# Substitutions in an antibody Fv against an Asgard AsnC/Lrp protein

The target is a transcription regulator AsnC/Lrp ligand binding domain-containing protein from the Asgard group.

Target sequence: MVSVVVLIKAEAGTIWDACKHITEIDGITRADVVTGPYDVIAYAELPSVEDLRRLMKSVHEVEGINRTETCVSI

Starting Fv, with each chain numbered sequentially: VH: QVQLQQSGPRLVRPSQTLSLTCAISGDSITNGIVYWSWIRQSPSRGLEWLGRTIRQQIWFNDYAVSVKSRITVNPDTSRNQFTLQLNSVTPEDTALYYCARLLKIFRYKLFDYWGQGTLVTVSS VL: QSALTQPASVSGSPGQSITISCTGTSSDVGRYNYRSWYQQHPDKAPKVLLYDVSTRASGVSSRFSGSKSGNTASLTISGLQAEDQADYHCSSYARSNPEVFGGGTKLTVL

The predicted pose of the binder on its target:
Amino acid sequence: MVSVVVLIKAEAGTIWDACKHITEIDGITRADVVTGPYDVIAYAELPSVEDLRRLMKSVHEVEGINRTETCVSI
Amino acid sequence: QVQLQQSGPRLVRPSQTLSLTCAISGDSITNGIVYWSWIRQSPSRGLEWLGRTIRQQIWFNDYAVSVKSRITVNPDTSRNQFTLQLNSVTPEDTALYYCARLLKIFRYKLFDYWGQGTLVTVSS
Amino acid sequence: QSALTQPASVSGSPGQSITISCTGTSSDVGRYNYRSWYQQHPDKAPKVLLYDVSTRASGVSSRFSGSKSGNTASLTISGLQAEDQADYHCSSYARSNPEVFGGGTKLTVL
């Protein structure tokens, strides 16, 4: 299992809808709307690093996502 | 083990509100990796997903396009249960109604526990 | 109608193998990799048979198997038995609704 945190910047006015759609993505266990330099922090559990590419593709398909940074737990 | 127990009236008149309750034992309604869902079944439409709720930072709800203007799914954390409200019913809402738990763990989206079913007749 | 299409009915004799198809439209392409299958006997709630296309739920006989090719998932029942007579439902994700069922297939054991 690979634990991942995704830091998400979203368009204003879309943040809560984006968060909801992020939580629907396969592998995402939780997503929170937060304050600070990012708008959403998402948590994922994946069987392998190969699944990370599929996760990130799905995240970027969500409407209103501007940029992301991905942190993999070691 | 997880059990879902349904309750509610079996006869509703047209234009009224259909209201059903699903009581949960063996799990918490605030379990953040499951959706609490309502599904109905009729001979003409088969199984039809209606809506769901999940506890994340807040409650997120999703409703089927066909009913989204009339449906509400409400969690009740103090009683560990959730309700279906379907407003302005017509005879076409006559169906067997189920509550079900949707497990959303990676690659494992499945309805693993179902209530016993409630046949609701909408009749004038 | 449904984003998932199943045959309305199939039949087979005891001991045969039968296959039930579940086809999604091209609009469901994307992260729609999983199909689940449910068996439903008369007057009972559906019971999960398979999830993640081909993984059997706990207690499900190895006579039940699943596969997927393109947008079509298949449930295969080998060594057909009288108690397999039931309705079979597939499910997946669709663009309009996060959960969707096929129209269902009535299996008759001759």

Every structure here is modelled, and every statement about binding is a prediction drawn from those models rather than a measurement.

## Heavy Ile33Arg and heavy Ile105Gly

The first mutant combines heavy Ile33Arg in CDR-H1 with heavy Ile105Gly in CDR-H3, and predicted affinity increases over the start. Heavy Ile33 has no stable contact, whereas the long, positive arginine lies against target Thr29 and forms a salt bridge with target Glu45. Heavy position 105 only grazes target Asp26 with either residue. The new charge pair is a plausible explanation, but the substitutions are not tested separately. Both enter the running best.

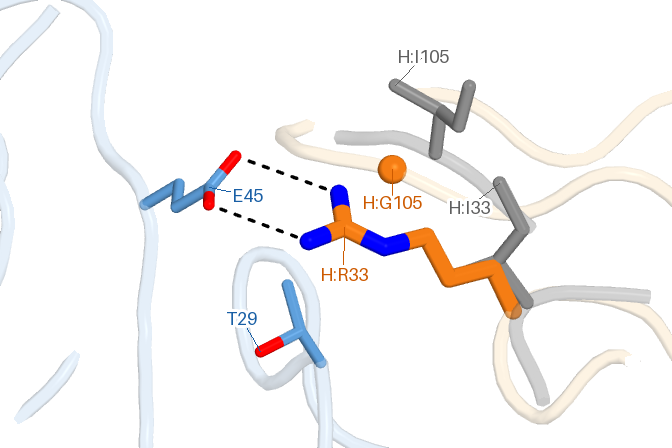
Heavy Ile33Arg and Ile105Gly with target Thr29 and Glu45, showing old side chains in gray, new ones in orange and target residues in blue. These views use one predicted model apiece and draw its polar contacts as dashes; only those that persist from model to model count as bonds in the text.

## Heavy Arg52His

With heavy Arg52His in CDR-H2, predicted binding is greatly reduced. The arginine forms a salt bridge with Glu24 on a target helix, while the mutant cannot be placed reliably on the target. Histidine is shorter and mostly uncharged, so it probably cannot replace arginine's reach and charge. Heavy Arg52 stays.

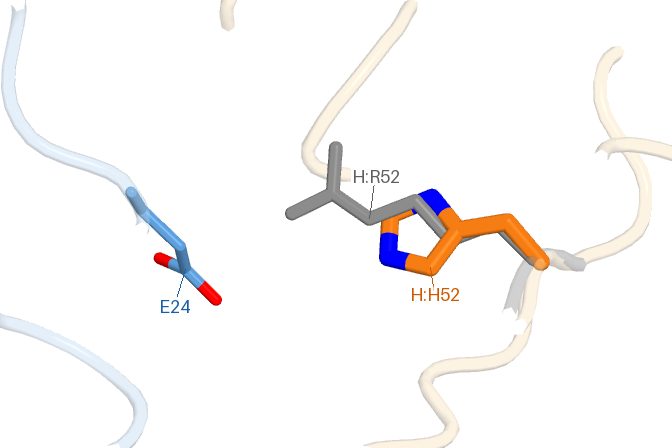
Heavy Arg52His laid onto the earlier design's pose, with target Glu24.

## Heavy Arg33Phe and light Tyr32Arg

Pairing heavy Arg33Phe with light Tyr32Arg in CDR-L1 leaves predicted binding essentially unchanged. Phenylalanine gives up the contacts with target Thr29 and Glu45. Light Arg32 replaces a tyrosine that has no stable contact and brings positive charge near target Arg54. Heavy Gln56 also loses target Arg30 and Ala31, and heavy Lys104 loses its hydrogen bond to target Ile28.

These changes look unfavorable, so the contacts do not explain the tie, which cautions against treating the heavy Arg33 salt bridge as essential. Neither substitution is kept.

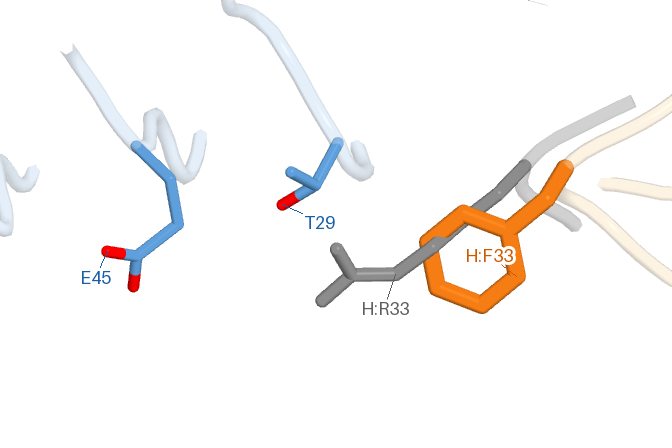
Heavy Arg33Phe with target Thr29 and Glu45.

## Light Asn33Asp

The modelled interaction gets stronger with light Asn33Asp in CDR-L1. Neither side chain holds a contact with the target. Elsewhere, heavy Lys104 gains a hydrogen bond to the backbone of target Ile25, and heavy Phe106 loses touch with target Gly27. Aspartate adds negative charge with little change in size, so the effect may be indirect, through electrostatics or loop conformation. It joins the running best.

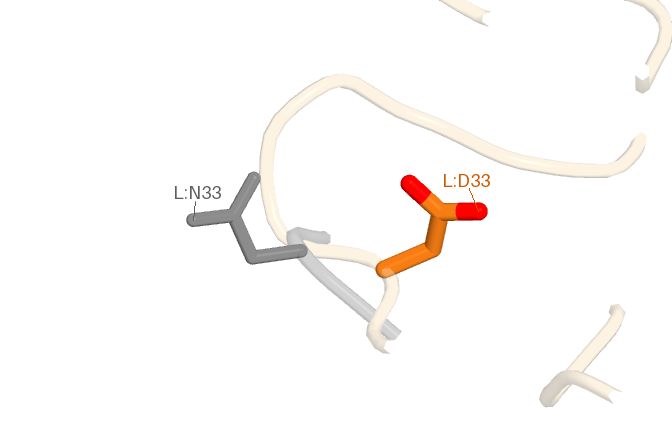
Light Asn33Asp, with no target residue close enough to draw.

## Heavy Gln56Met and heavy Asn61Trp

Heavy Gln56Met and Asn61Trp, both in CDR-H2, come out about level with the running best in the prediction. Glutamine rests against target Thr23 and Arg30 and hydrogen-bonds to the backbone of target Ala31; methionine retains only Thr23. Heavy position 61 bonds to target Lys20 through its own backbone, which may be why tryptophan preserves that link.

Heavy Phe106 regains target Gly27, while heavy Phe60 loses target Trp16 and Cys19 and heavy Lys104 loses target Ile25. The pair is not carried forward.

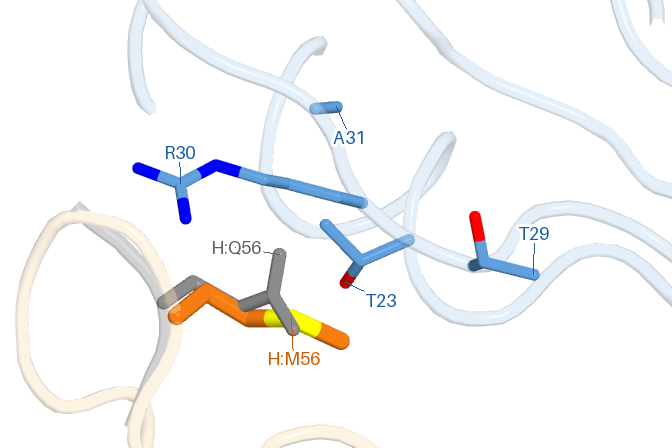
Heavy Gln56Met with target Thr23, Thr29, Arg30 and Ala31.

## Heavy Tyr108Met

Heavy Tyr108Met in CDR-H3 improves predicted binding. Neither residue engages the target consistently, and the hydrogen bond from heavy Lys104 to target Ile25 disappears, so the contacts do not account for the gain. A slimmer, more flexible side chain might help the loop settle. The running best now includes heavy Met108.

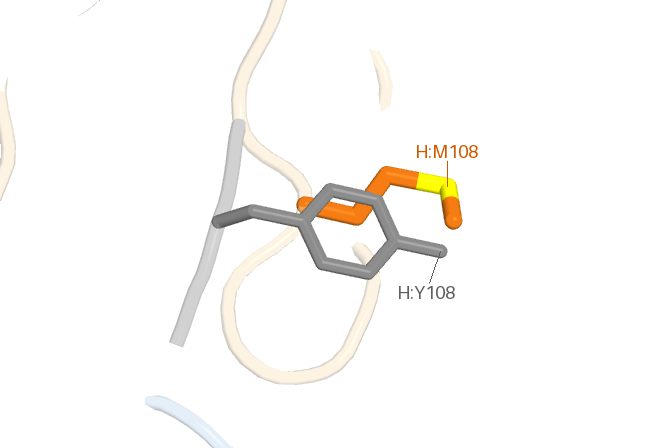
Heavy Tyr108Met, with no target residue near enough to show.

## Heavy Phe60Asp and heavy Phe106Val

Predicted affinity decreases sharply when heavy Phe60Asp in CDR-H2 accompanies heavy Phe106Val in CDR-H3. In the running best, heavy Phe60 covers target Cys19, Lys20 and Thr23 on a helix, while heavy Phe106 lies against target Asp26, Leu46, Pro47 and Asp51.

The mutant has no dependable bound model. A small charged aspartate and a short branched valine probably cannot supply the broad packing of aromatic rings, though their shares of the loss are unknown. Both phenylalanines stay.

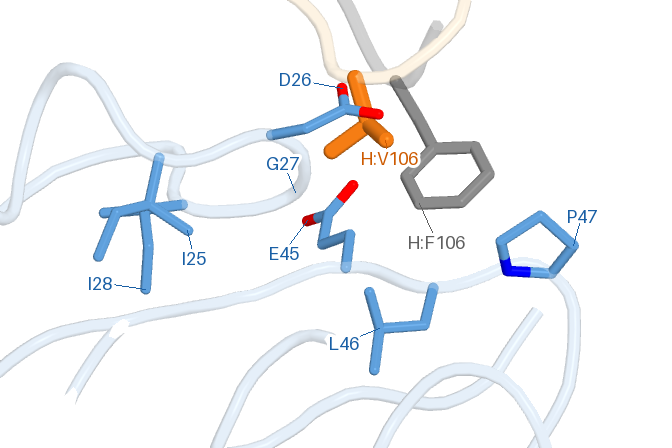
Heavy Phe106Val laid onto the earlier design's pose, with target Ile25 to Ile28 and Glu45 to Pro47.

## Heavy Gln56Trp and light Tyr93His

The mutant with heavy Gln56Trp and, in CDR-L3, light Tyr93His comes out far behind in the prediction. Tryptophan lies along target Lys20, Thr23 and Glu24 but lacks glutamine's bond to target Ala31. Light position 93 makes no lasting contact before or after.

Heavy Lys104 gains packing against target Glu24, but heavy Arg33 loses target Thr29 and Glu45, and heavy Phe60 loses target Cys19. The bulky ring may be displacing its neighbors. Both substitutions are dropped.

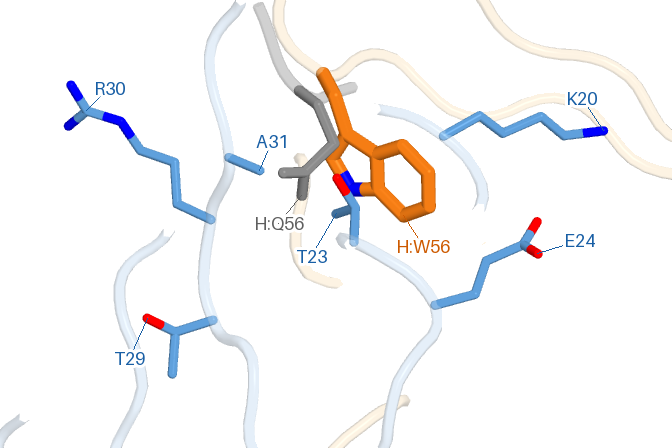
Heavy Gln56Trp with target Lys20, Thr23, Glu24 and Thr29 to Ala31.

## Heavy Gln56Leu

Heavy Gln56Leu alone makes the modelled interaction much weaker. Leucine still touches target Thr23 but cannot make the hydrogen bond to target Ala31. Again, heavy Arg33 parts from target Thr29 and Glu45, and heavy Phe60 from target Cys19.

The methionine mutant also lacks that hydrogen bond yet holds level, so shape may matter more here. Unbranched, flexible glutamine and methionine may fit where leucine and tryptophan do not. The running best keeps glutamine.

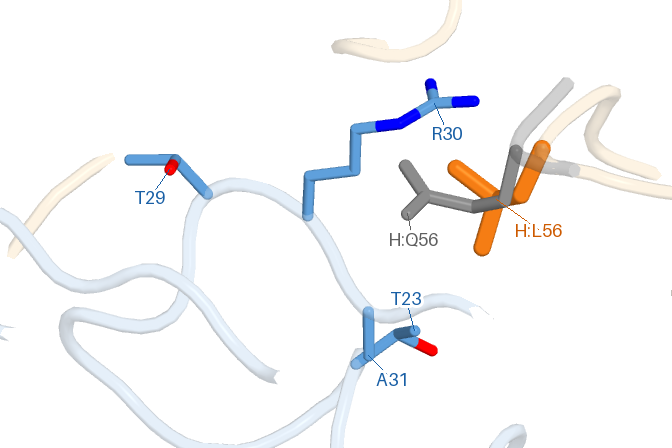
Heavy Gln56Leu with target Thr23, Thr29, Arg30 and Ala31.

## Heavy Gln57Ser and heavy Ile58Arg

Predicted binding is strongly reduced by heavy Gln57Ser with heavy Ile58Arg in CDR-H2. Serine preserves glutamine's contacts with target Trp16, Asp32 and Val33, including the hydrogen bond to the Val33 backbone. Arginine, like isoleucine, leans on target Trp16. The unchanged partners leave the loss unexplained, although looser packing or partial burial of a new charge could contribute. Neither substitution is retained.

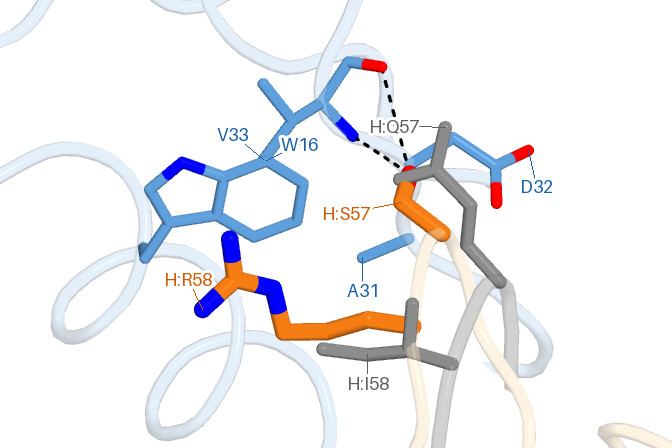
Heavy Gln57Ser and Ile58Arg with target Trp16, Ala31, Asp32 and Val33.

## Heavy Phe60Gly and heavy Arg107Glu

Combining heavy Phe60Gly with heavy Arg107Glu in CDR-H3 brings a large decrease in predicted affinity. No reliable pose emerges, so only the old contacts guide us. Glycine removes the ring that covers target Cys19, Lys20 and Thr23. Heavy Arg107 bonds through its backbone to target Asp26 and sits near target Arg54. Reversing its charge might relieve repulsion, but any such benefit fails to rescue this pair. The running best stands.

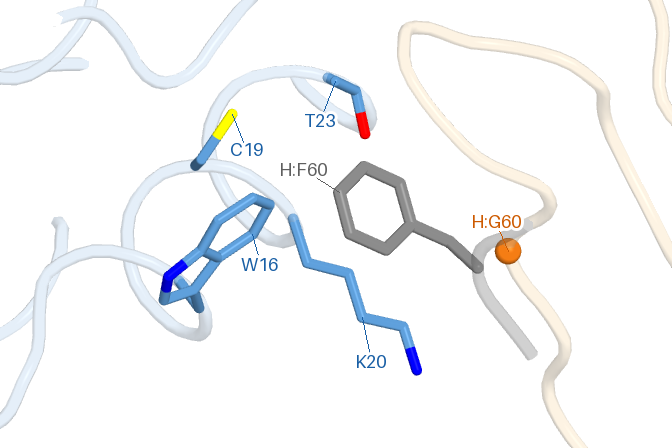
Heavy Phe60Gly with target Trp16, Cys19, Lys20 and Thr23.

## Heavy Lys104Asn and light Arg31Tyr

Heavy Lys104Asn in CDR-H3 and light Arg31Tyr in CDR-L1 together come out ahead in the prediction. Lysine hydrogen-bonds to the backbone of target Thr23 and Ile28, which the shorter asparagine merely brushes. Light Arg31 has no stable partner, whereas tyrosine hydrogen-bonds to Ser58 and Glu61 on a target helix.

Heavy Gln56 also gains a bond to the backbone of target Thr29, and heavy Lys109 settles against target Asp26 in a salt bridge. These gains plausibly outweigh the lost bonds, though neither substitution can be credited alone. Both are carried forward.

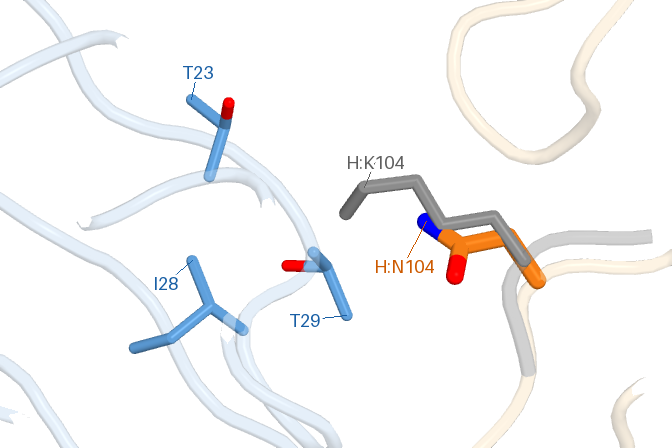
Heavy Lys104Asn with target Thr23, Ile28 and Thr29.

## Heavy Gln57His and light Tyr31Arg

The modelled interaction gets far weaker with heavy Gln57His and the reversion light Tyr31Arg. The mutant's placement is uncertain. It lacks the tyrosine that bonds to target Ser58 and Glu61, and a rigid histidine ring may fit poorly where glutamine meets target Trp16, Asp32 and Val33. Earlier designs dock with light Arg31, which casts suspicion on histidine, but they also carry heavy Lys104. The pair is discarded.

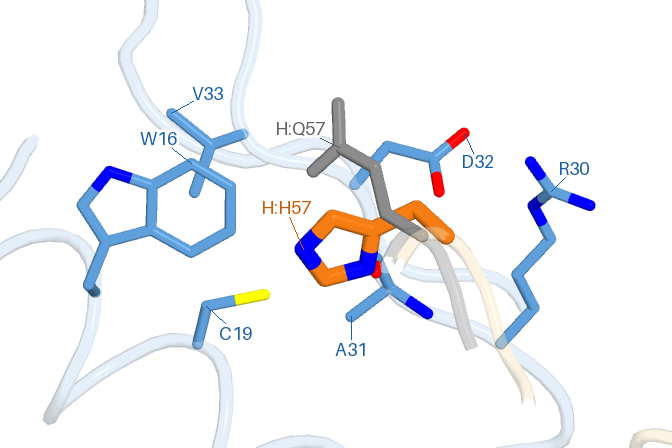
Heavy Gln57His laid onto the earlier design's pose, with target Trp16, Cys19 and Arg30 to Val33.

## Heavy Arg55Ile

With heavy Arg55Ile in CDR-H2, predicted affinity decreases steeply. Neither residue has a persistent target contact, but neighboring heavy Gln56 loses its bond to the backbone of target Thr29. A branched hydrophobic residue may alter the loop's shape, or the missing charge may matter at a distance. Heavy Arg55 remains.

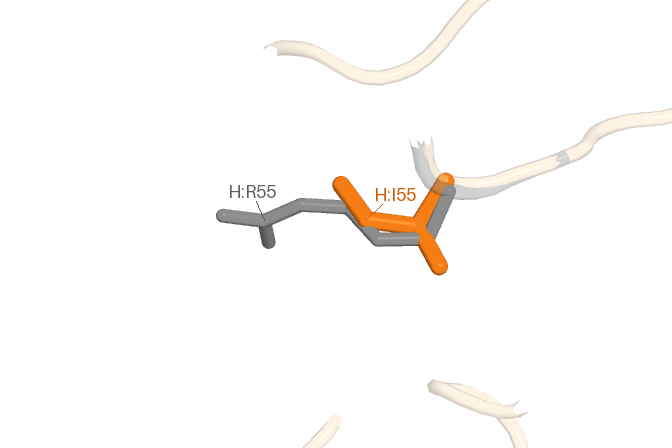
Heavy Arg55Ile, with no target residue within drawing range.

## Heavy Arg107Gly and heavy Lys109Leu

Heavy Arg107Gly and Lys109Leu in CDR-H3 fall well behind in the prediction, by a large margin. Both original residues engage target Asp26, the arginine through its backbone and the lysine through packing and a salt bridge. The mutant yields no trustworthy pose. Leucine cannot pair with an acid, and glycine may loosen the loop. Neither is adopted.

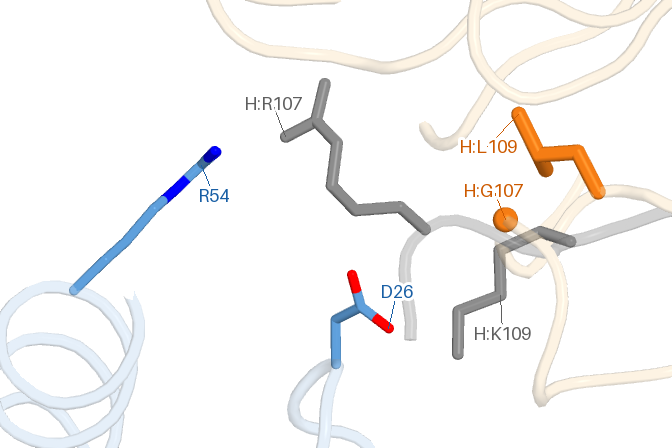
Heavy Arg107Gly and Lys109Leu laid onto the earlier design's pose, with target Asp26 and Arg54.

## The overall best design

The best design carries heavy Ile33Arg, Lys104Asn, Ile105Gly and Tyr108Met, plus light Arg31Tyr and Asn33Asp. Its predicted binding is greatly improved over the start, and its interface is modelled with confidence.

Final sequence: VH: QVQLQQSGPRLVRPSQTLSLTCAISGDSITNGRVYWSWIRQSPSRGLEWLGRTIRQQIWFNDYAVSVKSRITVNPDTSRNQFTLQLNSVTPEDTALYYCARLLNGFRMKLFDYWGQGTLVTVSS VL: QSALTQPASVSGSPGQSITISCTGTSSDVGYYDYRSWYQQHPDKAPKVLLYDVSTRASGVSSRFSGSKSGNTASLTISGLQAEDQADYHCSSYARSNPEVFGGGTKLTVL

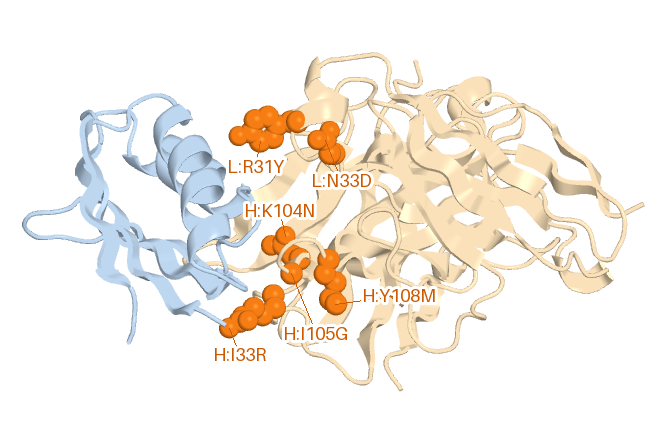
The whole final complex, with the target pale blue, the binder pale orange and side chains that differ from the start as orange spheres.

## What this target wants from a binder

The predictions favor aromatic packing from heavy Phe60 against target Lys20 and Thr23, and from heavy Phe106 against the target loops around Gly27 and Leu46. They also favor hydrogen bond donors and positive charge around target Asp26, supplied by heavy Lys109, the backbone of heavy Arg107, and light Tyr32 and Tyr34. Light Tyr31 and Arg95 offer similar chemistry to target Glu61. Heavy Arg33 pairs with target Glu45 but may be replaceable.

In CDR-H2, the predictions prefer a flexible, unbranched residue at heavy 56, glutamine at heavy 57 against the target strand at Val33, and hydrophobic isoleucine at heavy 58 beside target Trp16. They favor arginine at heavy 52 and 55, methionine at heavy 108 and aspartate at light 33, although none holds a stable target contact in the final model.

The clearest substitutions to avoid, each predicted to be costly alone, are heavy Arg52His, Arg55Ile and Gln56Leu. The predictions also disfavor shrinking the two phenylalanines, placing tryptophan at heavy 56, replacing heavy Gln57 or removing the charge of heavy Lys109, though that evidence comes from paired substitutions.